Scientist: The target is the Nas2 N-terminal domain-containing protein from a Chloroflexota bacterium.

Target sequence: MAAPNPTIQKLLDEAKAQLAAAKAEKARLYPPNTDPLGAPDKYPRDYTPAQITKHNRLDAEIEMLEQRVDDLQLRLYSK

Starting antibody Fv, numbered sequentially along each chain: VH: EVQLVESGGGLVQPGGSLRLSCAASGFTFSDYYMSWVRQAPGKGPEWVANINRKGDKTHYVDSVKGRFTISRDNAKNSLYLQMNSLRAEDTAVYYCARNDLALTAFDYWGQGTLVTVSS VL: DIQMTQSPSSLSASVGDRVTVTCRASEFIFSYLNWYQQKPGKAPKVLIYAADNLQSGVPSRFSGSGSGTDFTLTISSLQPEDFATYYCQQQKGFVLTFGQGTKLEIK

This is the structural model for those sequences.
């Protein structure tokens, strides 16, 4: 059984930490009763344009980090 | 061999428009985030715009928001930058750069295309 | 935006010298710090990714260190082809920023 690449493991651990932090921040700023389905294309009525912009930026960051985690996982046991 | 080749640069007056192209080969283009990075004469590089794999999510440096549009055509292995309302400060060499999302680096760059905005 | 401050802005050195360039981030960026080399008329070329990982094909005299906010590029014994400008760059987020560069000149 091959050992994981230590560089990829380090980057993966860091990406997972970032992803968890971004998700926690989204949940803190946009709790379920004000982000009605968790749906990325819907905004609660009371949000300002600045809050909507930040929500969209955070969603894009989460998508990017999820893809980075997936890419790192694919490389974890490759040489 | 990975290759990125920019084209479409030139001389343009302030307020004008240009469309830059980047032809990609030697890799599966649709698997990568792509960026435009510019470098003004005598200055360091400045990231301009980023686009995800599908082309439906884009990000821009503040100084170009509303004026520049990054896009891609995965069927043609091509990246584009539409530049409108050009200003003298947009004068730079524009590079197409491949973003290795896993390694968090621009691992391949084109040779650049020069955009000169002058009265 | 995350500001990247390189030091020094330029330096002169001789072939065989050991050279150190530093880069400081305005906020915590984990290991998301890259080093690029650029020669006149050429595109930048990545040397080091993720703070301390040598890109394939880069000579082993190049090394990187640091994490968090303070990062270092070291060239252990300068060669004639190493005279260039060096840039650090952070990629923690979507807004990517480069340092202002360090120009390494022959003494």
């Amino acid at each position: 059984m091959a050992a994981p690449n230590p560089t990829i493991q380090k980057l993966l651990d860091e990406a997972k930490a970032q992803l968890a932090a971004a998700k926690a921040e989204k949940a803190r700023l946009y709790p379920p009763n004000t982000d009605p389905l968790g749906a990325p294309d819907k905004y609660p009525r009371d949000y300002t344009p600045a809050q909507i912009t930040k929500h969209n930026r955070l969603d894009a960051e989460i998508e990017m980090l999820e893809q980075r985690v997936d890419d790192l996982q694919l490389r974890l046991y490759s040489k | 061999e990975v290759q990125l080749v920019e084209s479409g640069g030139g001389l343009v007056q302030p307020g004008g428009s240009l469309r830059l192209s980047c032809a990609a080969s030697g890799f599966t283009f649709s698997d990568y985030y792509m960026s435009w990075v510019r470098q003004a004469p005598g200055k360091g590089p400045e990231w301009v715009a980023n686009i995800n794999r599908k082309g439906d999510k884009t990000h821009y440096v503040d100084s170009v928001k509303g004026r520049f549009t990054i896009s891609r055509d995965n069927a043609k292995n091509s990246l584009y930058l539409q530049m409108n309302s050009l200003r003298a400060e947009d004068t730079a060499v524009y590079y197409c750069a491949r973003n290795d999302l896993a390694l968090t680096a621009f691992d391949y760059w084109g040779q650049g295309t020069l955009v000169t905005v002058s009265s | 935006d995350i500001q990247m401050t390189q030091s020094p802005s330029s330096l002169s050195a001789s072939v065989g010298d050991r050279v150190t360039v530093t880069c400081r981030a305005s906020e915590f960026i984990f290991s998301y710090l890259n080093w690029y080399q650029q020669k006149p008329g050429k595109a930048p070329k990545v040397l080091i990714y993720a703070a301390d990982n040598l890109q394939s094909g880069v000579p082993s005299r190049f090394s990187g260190s640091g994490s968090g906010t303070d990062f270092t590029l070291t060239i252990s014994s300068l060669q004639p082809e190493d005279f260039a400008t060096y840039y650090c760059q952070q990629q923690k987020g979507f807004v990517l920023t480069f340092g202002q560069g360090t120009k390494l000149e022959i003494k």

Every structure and outcome here is a prediction, and none comes from measurement.

In the first trial, what do light Y32→N and N53→H do?

Colleague: Predicted binding is about unchanged, so the starting design stays the baseline. Light N32 keeps the hydrogen bond to target Q18 and adds one to target R68, but lacks the tyrosine's packing against Q18 and its bond to the target A15 backbone. Light H53 engages target T7 as the asparagine does. The gains and losses may cancel.

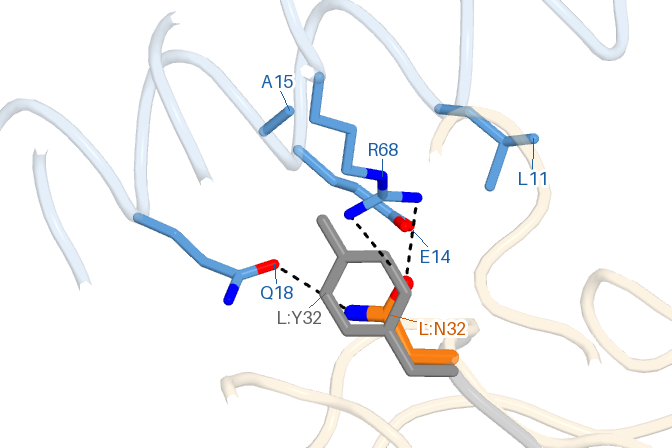
Light Y32→N near target A15, Q18 and R68, with the old side chain gray, the new one orange and target residues blue. Each close-up shows one of several predicted models, with close polar atoms joined by dashes; the discussion ignores those that don't recur across predictions.

Scientist: How about heavy K57→R and A102→V with light S31→N and Y32→L?

Colleague: Predicted binding is greatly improved, and all four mutations enter the baseline. Heavy V102 sets a larger hydrophobic side chain against target D71, L72 and R75, and its backbone now hydrogen-bonds to target R68. Heavy R57 preserves the salt bridge to target E63. Light N31 bonds to target Q18 as well as E14, while light L32 retains only packing on Q18. Contacts with target T7 and L11 fall away. No single mutation can take the credit.

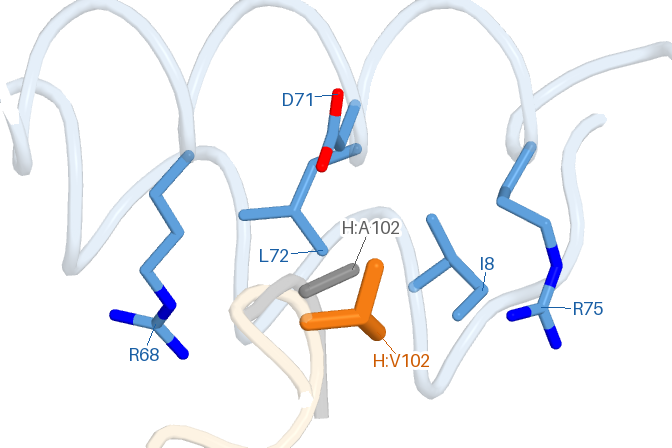
Heavy A102→V beside target R68, D71, L72 and R75.

Scientist: And heavy N50→D and R53→F with light D52→N?

Colleague: That variant is much less likely to bind, by the model, and has no reliable placement on the target. In the baseline, heavy R53 hydrogen-bonds to target Q67 and pairs with D71, while light D52 pairs with target K10. Neutral replacements cannot form those salt bridges, which may explain the drop. Heavy N50 only grazes target M64.

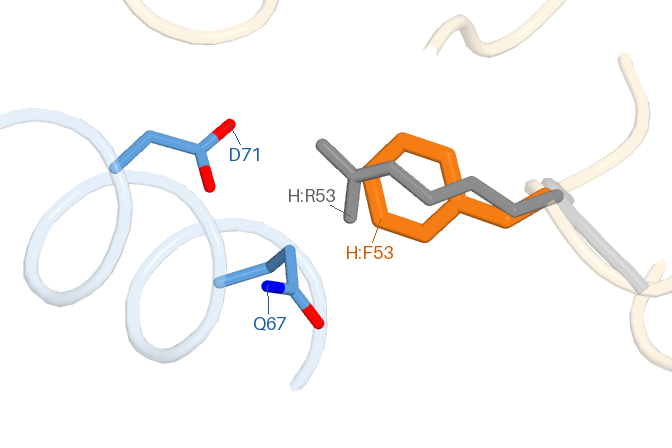
Heavy R53→F overlaid on the baseline pose, by target Q67 and D71.

Scientist: What comes of heavy Y33→L, R53→N and R57→Y with light F30→T?

Colleague: It comes out far behind in the prediction, with its pose uncertain. The mutations remove the arginines facing target D71 and E63, along with the rings resting on target M64 (heavy Y33) and on target Q18 and A21 (light F30). Lost charge pairing and lost packing could both contribute.

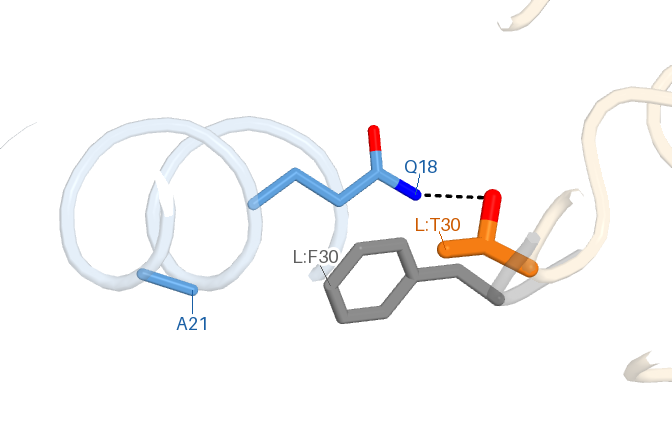
Light F30→T with target Q18 and A21.

Scientist: The next trial has heavy R53→T and R57→M, plus light D52→N and F94→Y. How does it fare?

Colleague: Predicted binding is reduced. Heavy T53 makes no lasting contact, heavy M57 touches target E63 with no charge to offer, and light N52 merely brushes target K10. Light Y94 loses its hold on target E61. Light K92 gains a salt bridge to that glutamate, apparently too little to offset the ones removed.

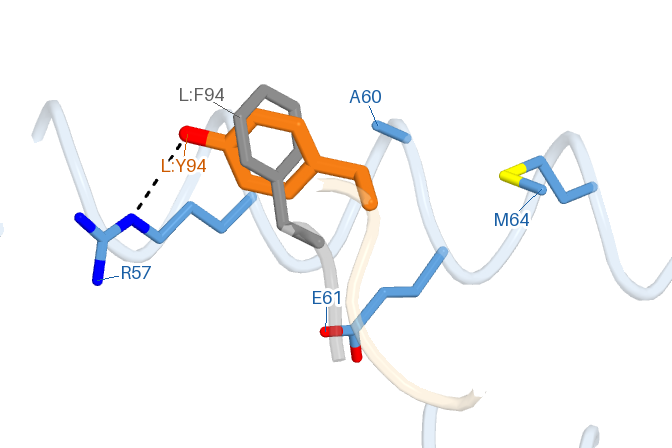
Light F94→Y among target R57, A60, E61 and M64.

Scientist: What about heavy V102→D and T104→E with light F30→S and K92→R?

Colleague: The set is predicted to be strongly deleterious, and no dependable complex emerges. Acids might seem suited to target R68 and R75, but heavy V102 and T104 pack against that helix, with the valine also touching target L72. Burying charges there may be costly. Light S30 also lacks the ring that covers target Q18 and A21.

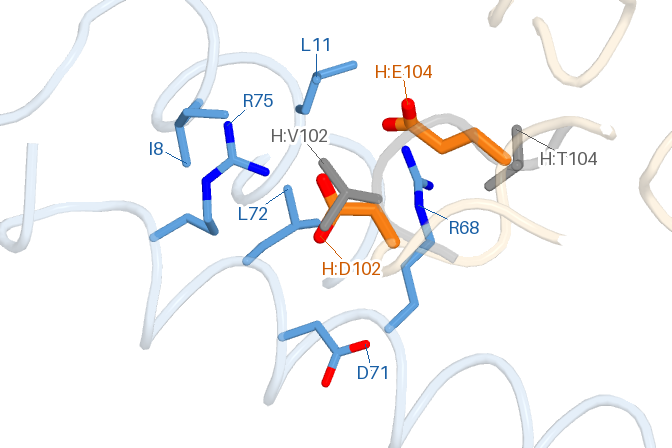
Heavy V102→D and T104→E overlaid on the baseline pose, near target R68, D71, L72 and R75.

Scientist: And heavy L101→D with light Y49→V, G93→R and F94→H?

Colleague: Predicted binding is sharply reduced, and the model cannot settle on a pose. Heavy L101 lies along target M64, Q67 and R68, a surface that a short, charged aspartate probably fits poorly. Light F94 packs against target R57, A60 and E61, and histidine is smaller and more polar. The other two positions have only marginal contact in the baseline, though their mutations could still matter.

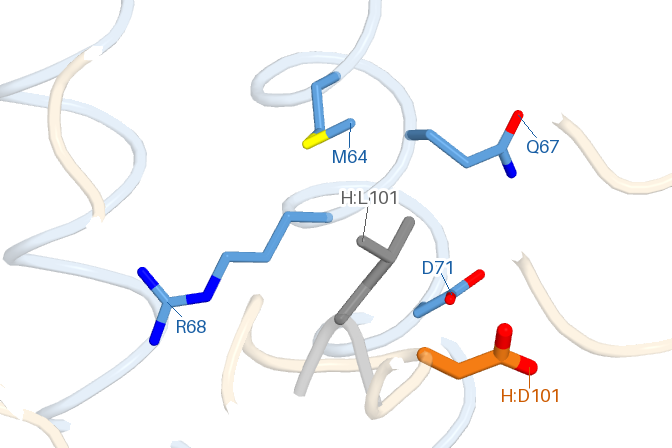
Heavy L101→D overlaid on the baseline pose, beside target M64, Q67 and R68.

Scientist: What happens with heavy Y33→L and light F30→M and L32→A?

Colleague: This falls far behind in the prediction. Heavy L33 and light A32 no longer hold contact with the target, and light M30 reaches target Q18 but not A21. Light N31 also loses its hydrogen bond to Q18. Thinner coverage of that helix is a plausible cause.

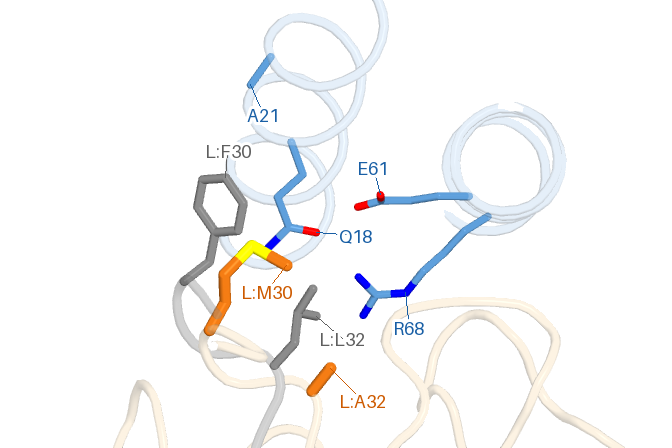
Light F30→M and L32→A with target Q18 and A21.

Scientist: How do heavy R53→S and R57→Y with light G93→N compare?

Colleague: By the model, binding becomes much less likely. Heavy S53 falls short of target Q67 and D71. Heavy Y57 packs against target A60 and E63 without a salt bridge, and heavy D56 now sits close to E63, acid facing acid. Light N93, like the glycine, hardly meets target E61. This stretch of the target seems to favor positive partners.

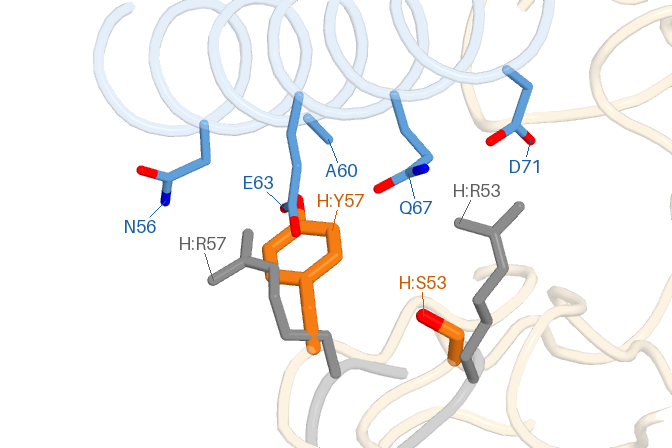
Heavy R57→Y and R53→S facing target A60, E63, Q67 and D71.

Scientist: What do heavy T104→A and light G93→S do?

Colleague: They are predicted to be roughly neutral, so the second trial's design remains the baseline. Heavy A104 rests on target R68 as the threonine does, and light S93 still only skims target E61.

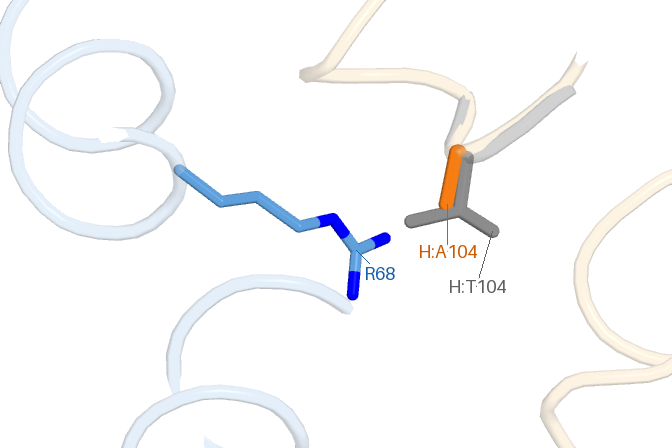
Heavy T104→A next to target R68.

Scientist: And light V95→P with L96→F?

Colleague: Predicted binding is improved, and both join the baseline. Light F96 reaches target M64, which the leucine does not, and light F94 closes on it too, while heavy L101 lets go of it. Aromatic rings pack well against methionine, which may account for the gain. Light P95 has no stable contact but could stiffen the loop. Elsewhere, light K92 forms a salt bridge with target E61 and heavy T104 hydrogen-bonds to target R68.

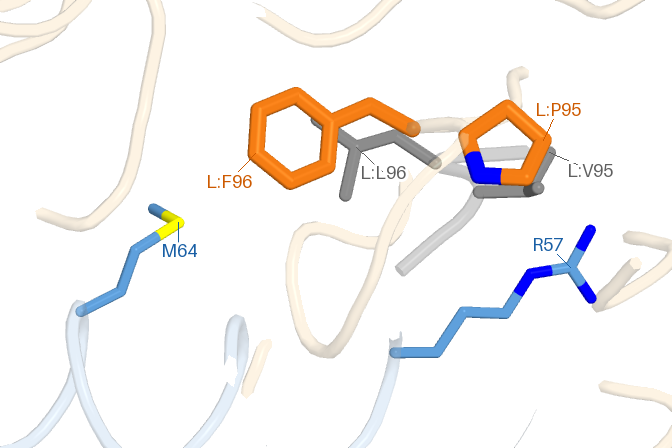
Light L96→F and V95→P with target R57 and M64.

Scientist: What about heavy Y33→D and T104→A with light G93→S?

Colleague: The combination comes out ahead in the prediction and becomes the baseline. Light S93 now packs against target R57 and E61 and hydrogen-bonds to the glutamate. Heavy A104 trades a hydrogen bond to target R68 for packing. Heavy D33 has no persistent contact, and the tyrosine it replaces is by now peripheral. The other two mutations are about neutral on the earlier baseline, so the difference could come from heavy D33, from the altered light loop, or from both.

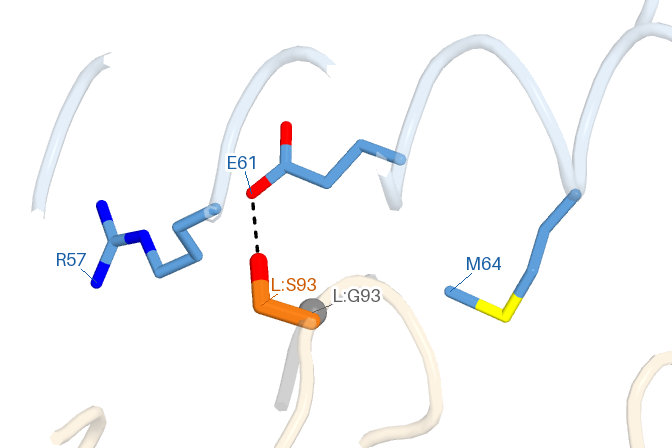
Light G93→S beside target R57, E61 and M64.

Scientist: How do heavy L101→M and A104→R with light F30→Y fare?

Colleague: Predicted binding is essentially unchanged, and the baseline stands. Both new heavy side chains reach target M64, and heavy M101 keeps the backbone bond to target R68. In exchange, it gives up packing on target Q67 and R68, light Y30 misses target A21, and light K92 loses its salt bridge. It looks like an even trade.

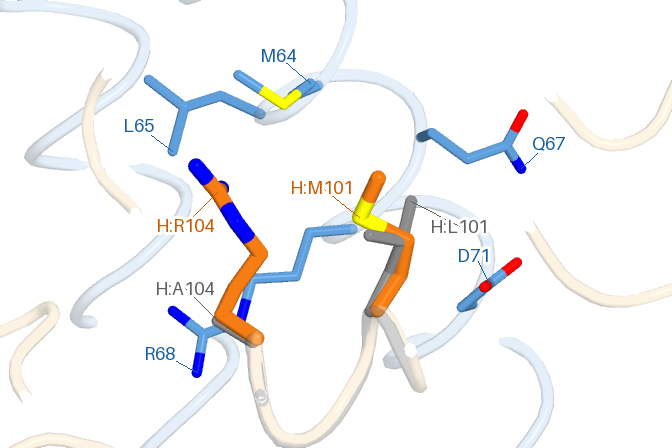
Heavy L101→M and A104→R near target M64, Q67 and R68.

Scientist: And heavy D33→S with D100→L?

Colleague: That pair is predicted to be highly deleterious. Heavy D100 forms a salt bridge with target R75, which leucine scarcely touches, and heavy L101 and A104 also lose their packing on target R68. Heavy position 33 has no firm contact either way, so the lost bridge is the likelier cause, though the trial does not isolate it.

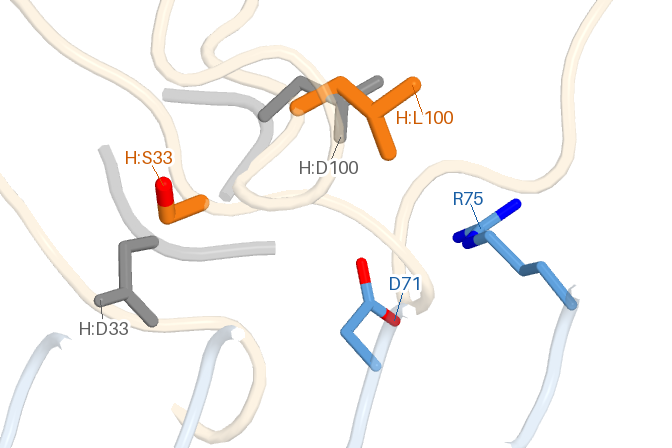
Heavy D100→L and D33→S with target D71 and R75.

Scientist: What of heavy R53→L and R57→V with light F30→V and D52→L?

Colleague: Predicted binding is greatly reduced, with no trustworthy pose. Hydrophobic side chains replace the charged partners of target D71, E63 and K10, and valine offers target Q18 and A21 less surface than phenylalanine. Added hydrophobicity apparently cannot stand in for those contacts.

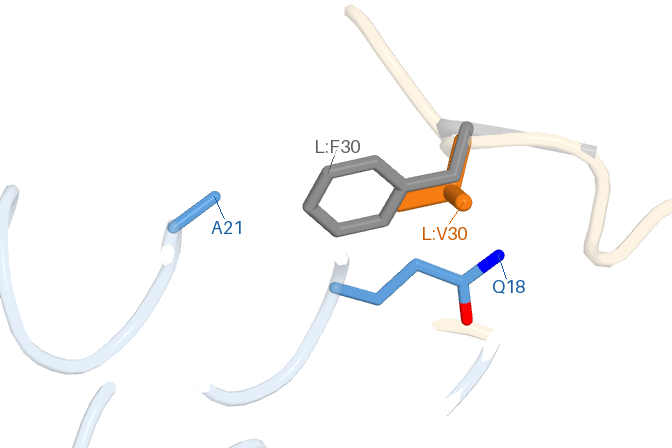
Light F30→V overlaid on the baseline pose, by target Q18 and A21.

Scientist: Which design is best overall?

Colleague: The one from the twelfth trial, which is far ahead of the start in the prediction. It carries heavy Y33→D, K57→R, A102→V and T104→A, with light S31→N, Y32→L, G93→S, V95→P and L96→F, and its interface is modelled with confidence.

Final sequence: VH: EVQLVESGGGLVQPGGSLRLSCAASGFTFSDYDMSWVRQAPGKGPEWVANINRKGDRTHYVDSVKGRFTISRDNAKNSLYLQMNSLRAEDTAVYYCARNDLVLAAFDYWGQGTLVTVSS VL: DIQMTQSPSSLSASVGDRVTVTCRASEFIFNLLNWYQQKPGKAPKVLIYAADNLQSGVPSRFSGSGSGTDFTLTISSLQPEDFATYYCQQQKSFPFTFGQGTKLEIK

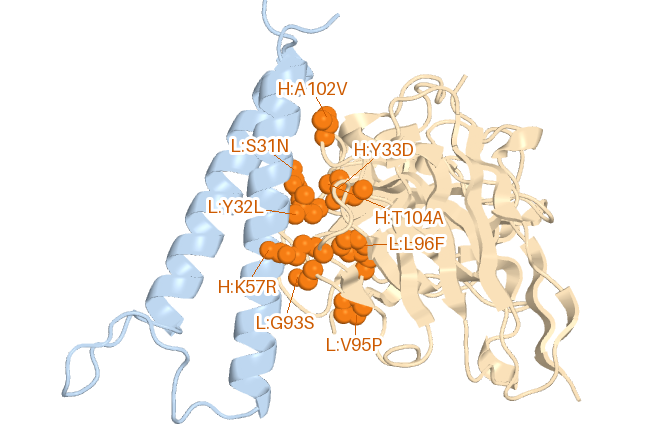
The final complex, with the target pale blue, the binder pale orange and side chains that differ from the start as orange spheres.

Scientist: So what does this target want from a binder?

Colleague: The predictions favor matched charges around a hydrophobic center. Heavy R53 and R57 and light K92 supply positive partners for target D71, E63 and E61, while heavy D100 and light D52 supply negative ones for target R75 and K10. Nonpolar heavy L101 and V102 cover the target helix from Q67 to R75, their backbones bonding to R68, and aromatic light F94 and F96 meet target M64. The favored designs also keep a ring at light 30 against target Q18, with small hydrogen-bonding side chains at light 31, for target E14 and Q18, and light 93, for target E61. Heavy 104 appears tolerant of threonine, alanine or arginine.

The predictions disfavor neutralizing the salt bridges, putting acids at heavy 101 or 102, and removing the ring at light 30. Because the mutations come in groups, each of these preferences is an inference from combinations.